Side-chain swaps in a nanobody against the UPF0225 protein FHX52_1342

The target is the UPF0225 protein FHX52_1342 from Actinomycetes, or possibly one domain of it: MTLGGGSRVVPEGELCPCDSTLPYAACCGPLVAGERLASTAEQLMRSRYTAYAVGEALHGWRTWHPATRPERVTPDPATTWTGLTVLRVEGGGEDDETGVVEFVARWREPSAGRGARTGELHEVSRFGRRAGRWLYVDGDVG

The starting nanobody, numbered sequentially along its chain: DVQLQASGGGSVQAGGSLRLSCVASQNISNRYRWGWYRQVPGSQRERVALIHREDPDYAGSVEGRFTISRDNAKNSIYLQMNNLKPEDSAVYYCRAATLPAYWGQGTQVTVSS

Backbone model:
Amino acid sequence: MTLGGGSRVVPEGELCPCDSTLPYAACCGPLVAGERLASTAEQLMRSRYTAYAVGEALHGWRTWHPATRPERVTPDPATTWTGLTVLRVEGGGEDDETGVVEFVARWREPSAGRGARTGELHEVSRFGRRAGRWLYVDGDVG
Amino acid sequence: DVQLQASGGGSVQAGGSLRLSCVASQNISNRYRWGWYRQVPGSQRERVALIHREDPDYAGSVEGRFTISRDNAKNSIYLQMNNLKPEDSAVYYCRAATLPAYWGQGTQVTVSS
């Protein structure tokens, strides 16, 4: 139940919302819960998408580079994120200091008197490693 | 980072018009939903008008009176508000539906009888 926003518990064995085809608990779950740090920029990007999809906005804020981070991350109850496709990864490996992840995130929103509207968000996101941690820096939305 | 700055609010008598503007600090693709919400004290923010590509979507209470438009060259959207009513009084917020969404500072619209 995701009406009105808020966090939800992902059932054991459920596939990760990031569409990696792995169970949530073996993919983004430990990262979103703060139990593990991302090893790569792509892993971080997937965990941030998943966090927003399940209503865990704090993970998004915590993993945002301080130089570019907004004061707070506000829930968006009008948007349901329905899937993710990673298009391209440049750098961002375990031994890299920077990385770029290009992706498409699919969304759905209710529409008065009509069926739900759907669409895609396309972003080229930049990541940097700081004190051994991957952080989201900024992205080109388009 | 993306910053949104809304402007154009003010006080007007019922039946009047105002035009709100929202400027983004960088170009926002027409693939995103971008638009306006409003809020009165003690209530949740409510959708007013959004634009996605060239397809606007309006709340029923403003349809026919408000018009949203986009100027990509200026990284801006606009809300033309005509035939204003006292119930349109609110703080109006600009929103870009990115991941996560970005919100602008509000601009006050006050419509008096």

All structures and binding outcomes here come from computation, not from measurement.

Step 1 is I28L+P100L. Binder I28 in CDR1 has no steady partner, while P100 in CDR3 rests against target Y52, W64 and V73. The pair is predicted to destabilize the complex severely, and the variant cannot be placed reliably. Losing the proline ring may loosen CDR3, or leucine may fit that surface poorly, but the two swaps cannot be judged separately.

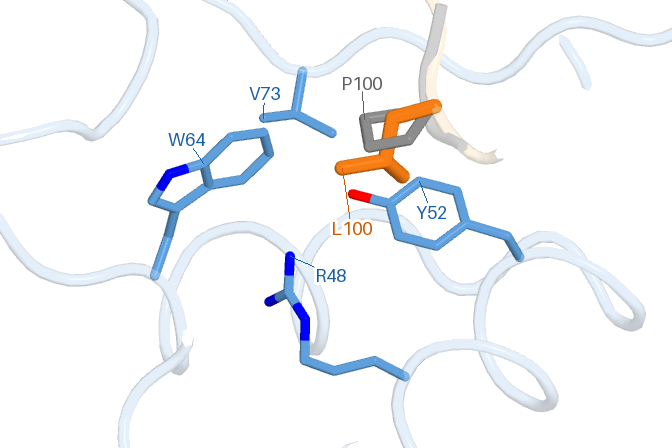
P100L beside target R48, Y52, W64 and V73, with the old side chain gray, the new one orange and target residues blue. Dashes in these pictures mark polar contacts in a single prediction; only those that persist from model to model count as bonds in the text.

Step 2 is D55N in CDR2, where the aspartate forms a salt bridge with target R117. This swap is predicted to be harmful and leaves the binding geometry uncertain. Asparagine keeps nearly the same shape without the charge, so the attraction to the arginine probably matters in the starting design.

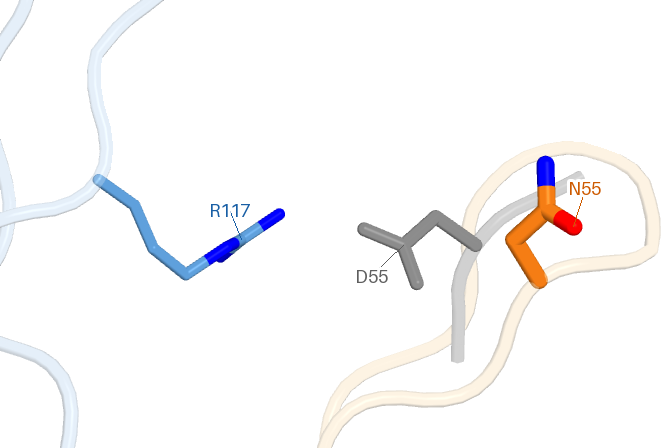
D55N and target R117.

Step 3 makes two CDR3 swaps, R95S+T98S. Binder R95 has a salt bridge to target D76 and a hydrogen bond to T79, and binder T98 lies against target V141. Together they are predicted to destabilize the complex, and no dependable pose emerges. Serine is uncharged and much shorter than arginine, and it lacks threonine's methyl group, so either loss could contribute.

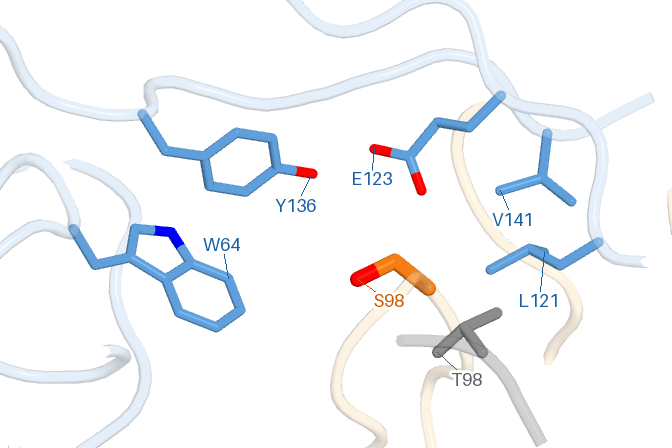
T98S with target W64, L121, E123, Y136 and V141.

Step 4 is L50P+L99T. L50 in CDR2 only grazes target E109, whereas L99 in CDR3 sits among target Y49, Y52, W81 and F103. The combination is predicted to be very harmful, with no trustworthy placement. Threonine is probably too small and polar for that aromatic pocket, although proline could also distort the backbone leading into CDR2.

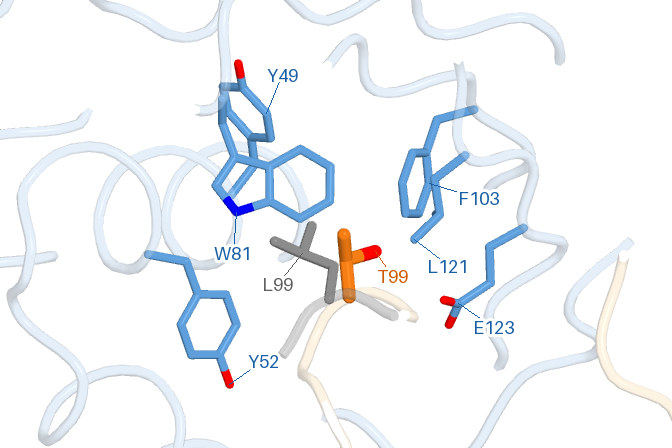
L99T laid onto the earlier design's pose, with target Y49, Y52, W81, F103, L121 and E123.

Step 5 changes the same pocket-filling leucine alone, as L99D. The swap is predicted to destabilize the complex greatly, and the pose is again unresolved. Aspartate branches like leucine, but burying its charge among aromatic rings would be costly. This single change supports the idea that position 99 needs a hydrophobic side chain.

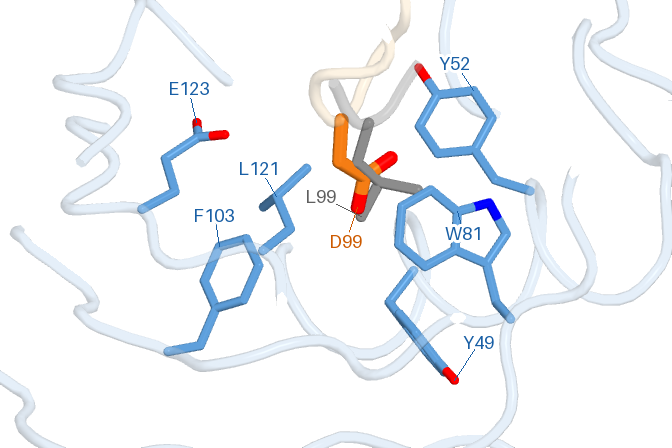
L99D laid onto the earlier design's pose, with target Y49, Y52, W81, F103, L121 and E123.

Step 6 is S29D+R33I, both in CDR1. Binder S29 touches the target's terminal G142. Binder R33 lies along target W107 and E109, forming a salt bridge with the latter and a hydrogen bond with T79. The pair is predicted to be strongly harmful, and its position on the target is unclear. Isoleucine can make neither polar bond, and the new aspartate may be repelled by the target's terminal carboxylate.

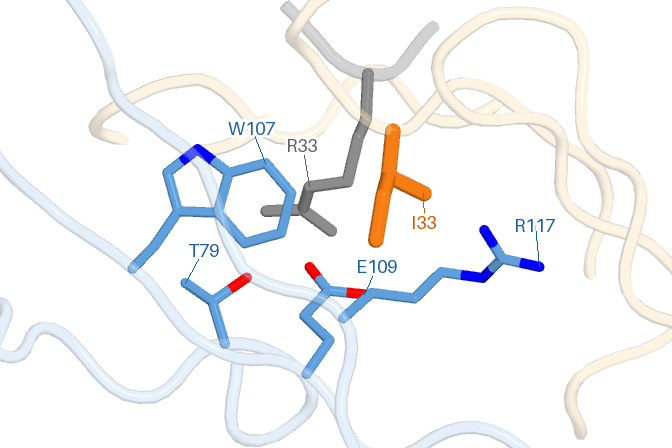
R33I with target T79, W107, E109 and R117.

Step 7, R33H+L50Y, replaces that arginine again, along with the CDR2 leucine at the edge of target E109. These swaps are predicted to destabilize the complex substantially, and no convincing arrangement is found. Two rings introduced near one another may crowd this patch, or histidine may be poorly oriented for hydrogen bonding there.

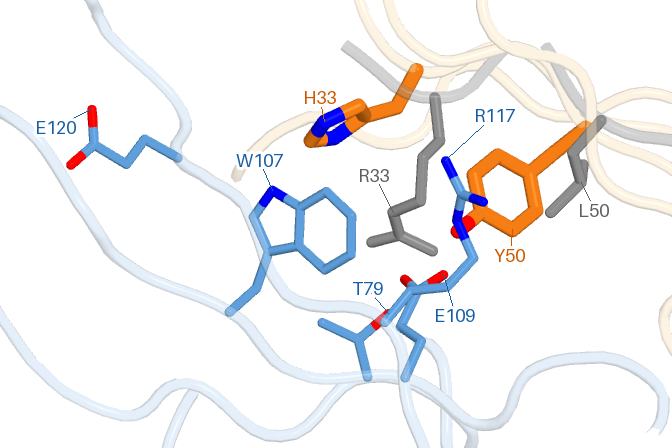
R33H+L50Y with target T79, W107, E109, R117 and E120.

Step 8 is S29T+Y32F in CDR1. Binder S29 meets target G142, and binder Y32 leans on target L121 and V141. The pair is predicted to be harmless, though no real gain either. T29 has no lasting contact, and F32 keeps only V141, which suggests that the tyrosine hydroxyl and the lost contacts contribute little. The starting design remains the current lead.

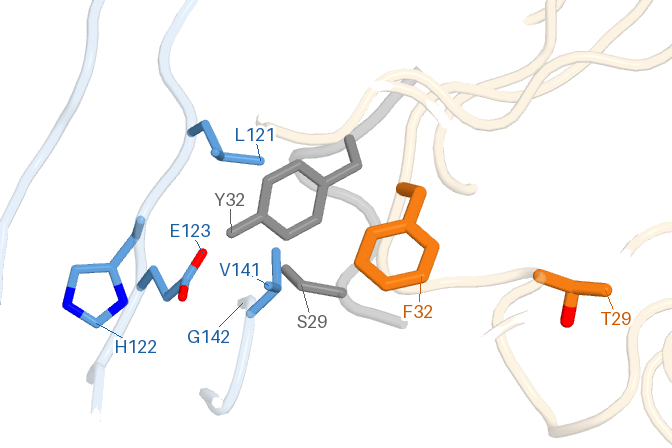
S29T+Y32F with target L121, H122, E123, V141 and G142.

Step 9 is H52E+D57R in CDR2. Binder H52 rests on target W107, while binder D57 lies against target R117 and forms a salt bridge with it. The result is predicted to be highly harmful, without a reliable pose. R57 would face a like charge, and E52 gives up a ring next to tryptophan, so both are plausible causes.

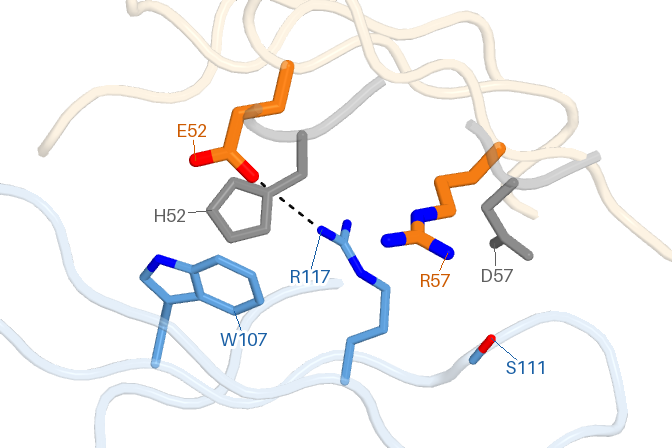
H52E+D57R with target W107, S111 and R117.

Step 10 is W34M, at a CDR1 position with no regular target contact. It is predicted to stabilize the complex greatly, and this variant becomes the current lead. M34 does not engage the target either. Elsewhere, binder Y37 now touches target P77, binder D55 gains a salt bridge to target R114, and binder W103 hydrogen-bonds to the backbone of target T74. The effect appears indirect: a smaller, more flexible side chain may let the surrounding loops settle differently.

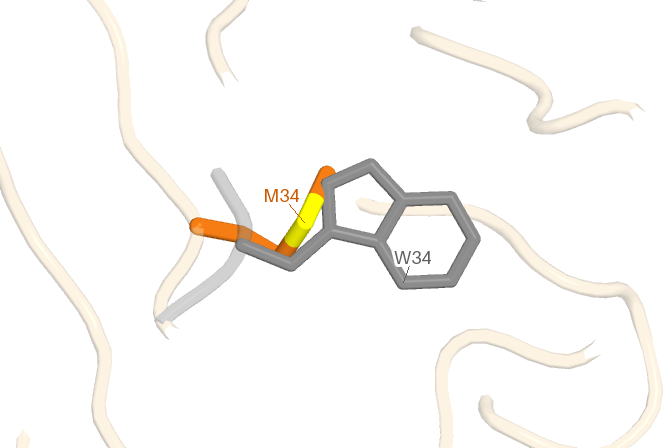
W34M, with no target residue close enough to be drawn.

Step 11 is R31I+D55P. In the current lead, R31 in CDR1 touches target G142, and D55 in CDR2 has salt bridges to target R114 and R117, plus a backbone hydrogen bond to R117. The pair is predicted to be very harmful. I31 loses its contact, and P55 keeps only the backbone bond. Binder E54 picks up R117 and binder R95 gains bonds to target T79 and E109, but binder Y37 and W103 lose their links to the target's T74–P77 stretch. Removing the charge at 55 may again be costly, though R31I could share the blame.

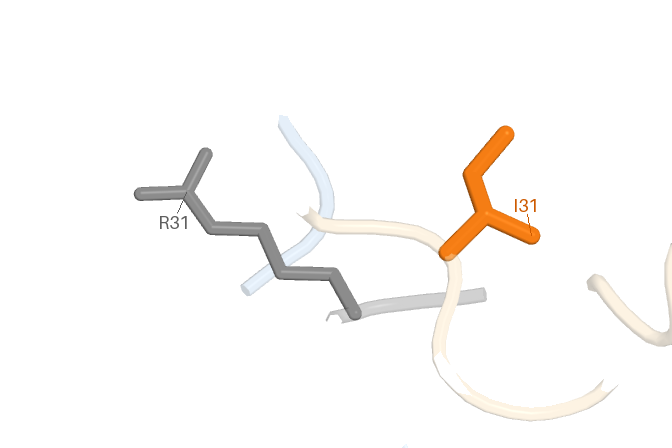
R31I, with the old binder laid onto the new pose and no target residue near enough to draw.

Step 12 is Y32D+R95S, replacing the CDR1 tyrosine against target V141 and the CDR3 arginine paired with target D76. The swaps are predicted to destabilize the complex sharply, leaving the pose in doubt. R95S now features in two unfavorable pairs, which hints that its salt bridge matters. Placing a charge beside hydrophobic V141 may add to the cost.

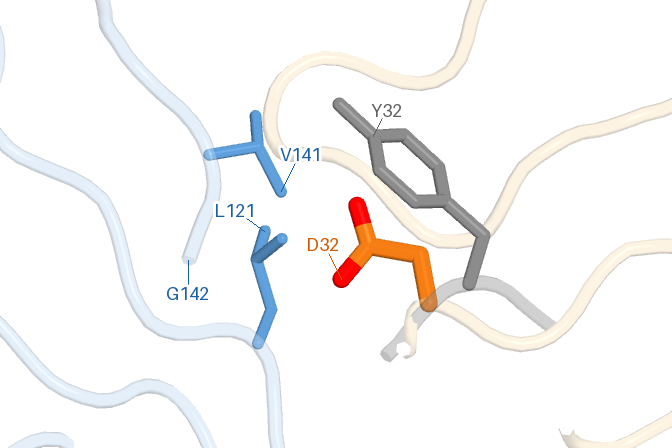
Y32D with target L121, V141 and G142.

Step 13 is Y58W, at a CDR2 residue that just brushes target A112. The larger ring is predicted to be harmful. W58 makes only a glancing contact with target R114. Binder R95 gains bonds to target T79 and E109, while binder R31 and Y37 lose contacts. These mixed shifts do not clearly explain the outcome.

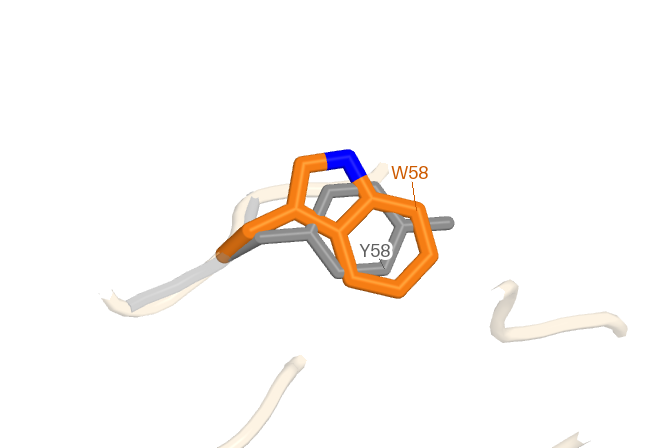
Y58W, with the old binder laid onto the new pose and no target residue within drawing range.

Step 14 is Y32S+R33N in CDR1. Binder Y32 contacts target V141, and binder R33 lies on target W107 while bonding to T79 and E109. The pair is predicted to stabilize the complex, and it joins W34M in the current lead. S32 hardly reaches G142, but N33 keeps W107 and hydrogen-bonds to both E109 and R117, as an amide that both donates and accepts can do.

Binder N27 and S29 also gain backbone-to-backbone hydrogen bonds with target V141, and N27 bonds to the backbone of G139, while binder R31 and Y37 lose contacts. Smaller side chains may let CDR1 approach the target's last strand, although neither swap can be credited alone.

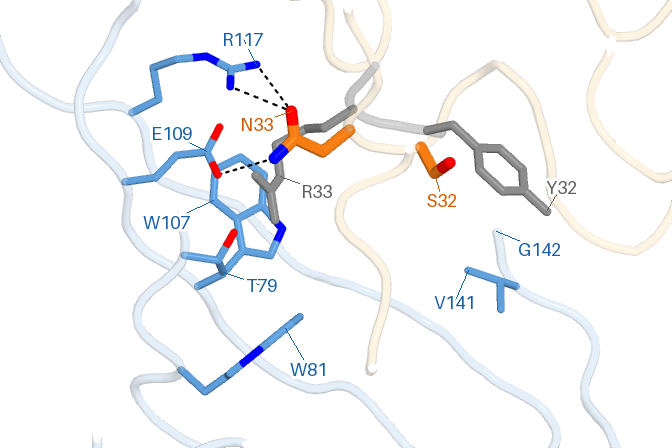
Y32S+R33N with target T79, W81, W107, E109, R117, V141 and G142.

Step 15 is P56A+P100I. P56 in CDR2 has no consistent partner, and P100 in CDR3 sits against target Y52, W64 and V73. This pair is predicted to be helpful and is carried into the current lead. A56 stays clear of the target, while I100 keeps all three contacts and adds T74 and P75. Binder I28, H52 and L99 gain contacts with target V141, G119 and L121 respectively, and binder R47, R95 and T98 each lose one.

Isoleucine may cover this hydrophobic surface more fully, or alanine may relax CDR2. Proline thus seems dispensable at 100. Leucine's poor showing in step 1 could reflect its different branching, the accompanying swap or the earlier background.

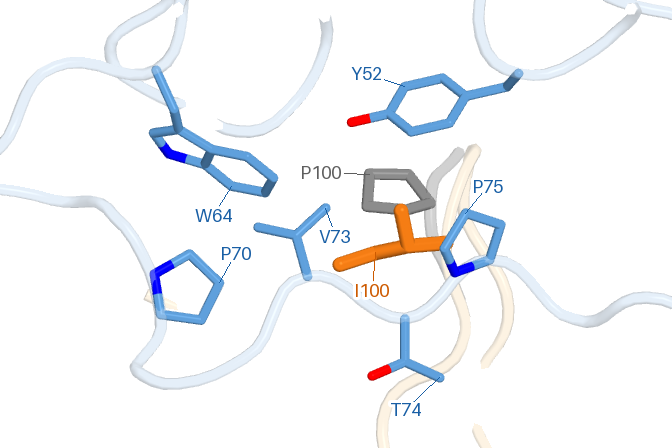
P100I with target Y52, W64, P70, V73, T74 and P75.

Step 16 is D57Y+Y58S in CDR2. Binder D57 now nestles against target S111 and A112, hydrogen-bonds to the backbone of A112 and G113, and holds its salt bridge to R117. Binder Y58 shares a backbone hydrogen bond with target G113. The swaps are predicted to destabilize the complex heavily. Y57 merely lies against R117, S58 loses contact, binder N33 loses its bond to R117, and binder R47 shifts toward target E109. Tyrosine probably cannot replace a compact carboxylate that serves both the loop backbone and the arginine.

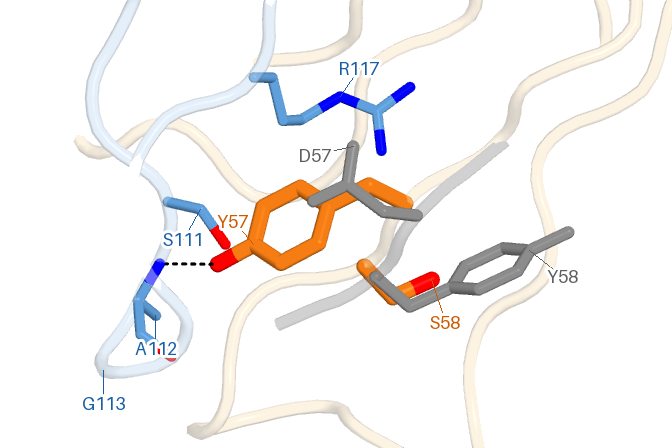
D57Y+Y58S with target S111, A112, G113 and R117.

Step 17 is D57I+Y102F, replacing that same aspartate and a CDR3 tyrosine that only skims target W64. The pair is predicted to be severely harmful, and no credible pose results. Y102F is a modest change at a marginal contact, so the loss of D57's polar bonds is the likelier cause.

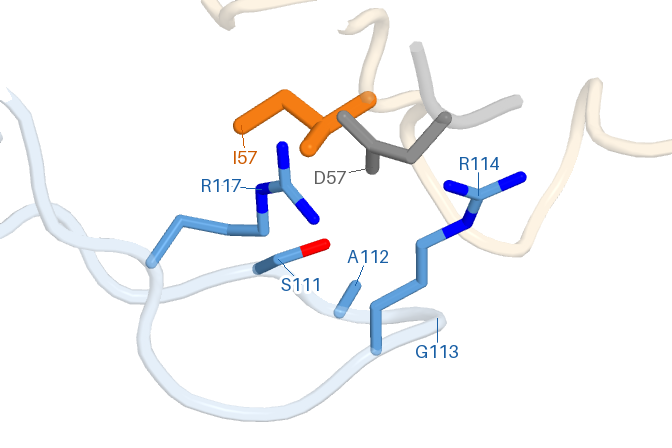
D57I with target S111, A112, G113, R114 and R117.

The best design overall carries Y32S+R33N+W34M+P56A+P100I. It is predicted to form a far more stable complex than the start, with a confidently modelled interface: DVQLQASGGGSVQAGGSLRLSCVASQNISNRSNMGWYRQVPGSQRERVALIHREDADYAGSVEGRFTISRDNAKNSIYLQMNNLKPEDSAVYYCRAATLIAYWGQGTQVTVSS

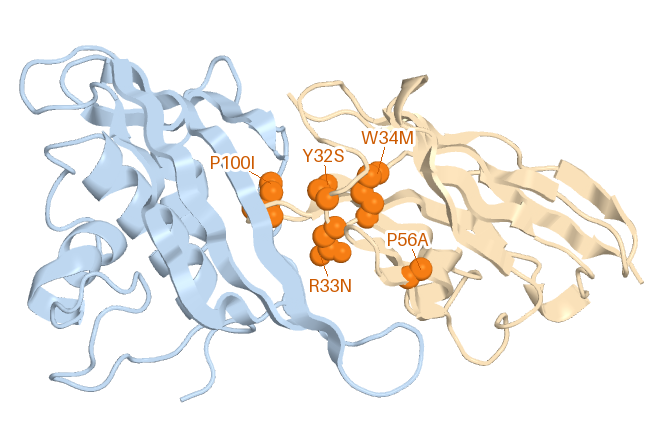
The whole final complex, with the target pale blue, the binder pale orange and side chains that differ from the start as orange spheres.

For this target, the predictions favor a hydrophobic CDR3 tip. Binder L99 fills the pocket lined by target Y49, Y52, W81 and L121, and I100 covers Y52, W64 and V73–P75. Beside them, they favor a long positive side chain at binder 95, where arginine pairs with target D76 and E109.

In CDR2, they favor aspartate at binder 57 for target R117 and the A112–G113 backbone, with H52 against target W107. Every variant replacing D57 fares far worse, though each includes a second swap. In CDR1, they favor small S32 together with polar N33, which bridges target E109 and R117, leaving binder N27 and S29 to bond with the backbone of target V141. Methionine at binder 34 is strongly preferred to tryptophan despite making no steady contact.

The predictions argue against a charge at binder 99, tryptophan at 58 and, at least in the earlier leads, losing the negative charge at 55. With less certainty, because the swaps came in pairs, they also disfavor threonine at 99, serine at 95, and positive or hydrophobic side chains at 57.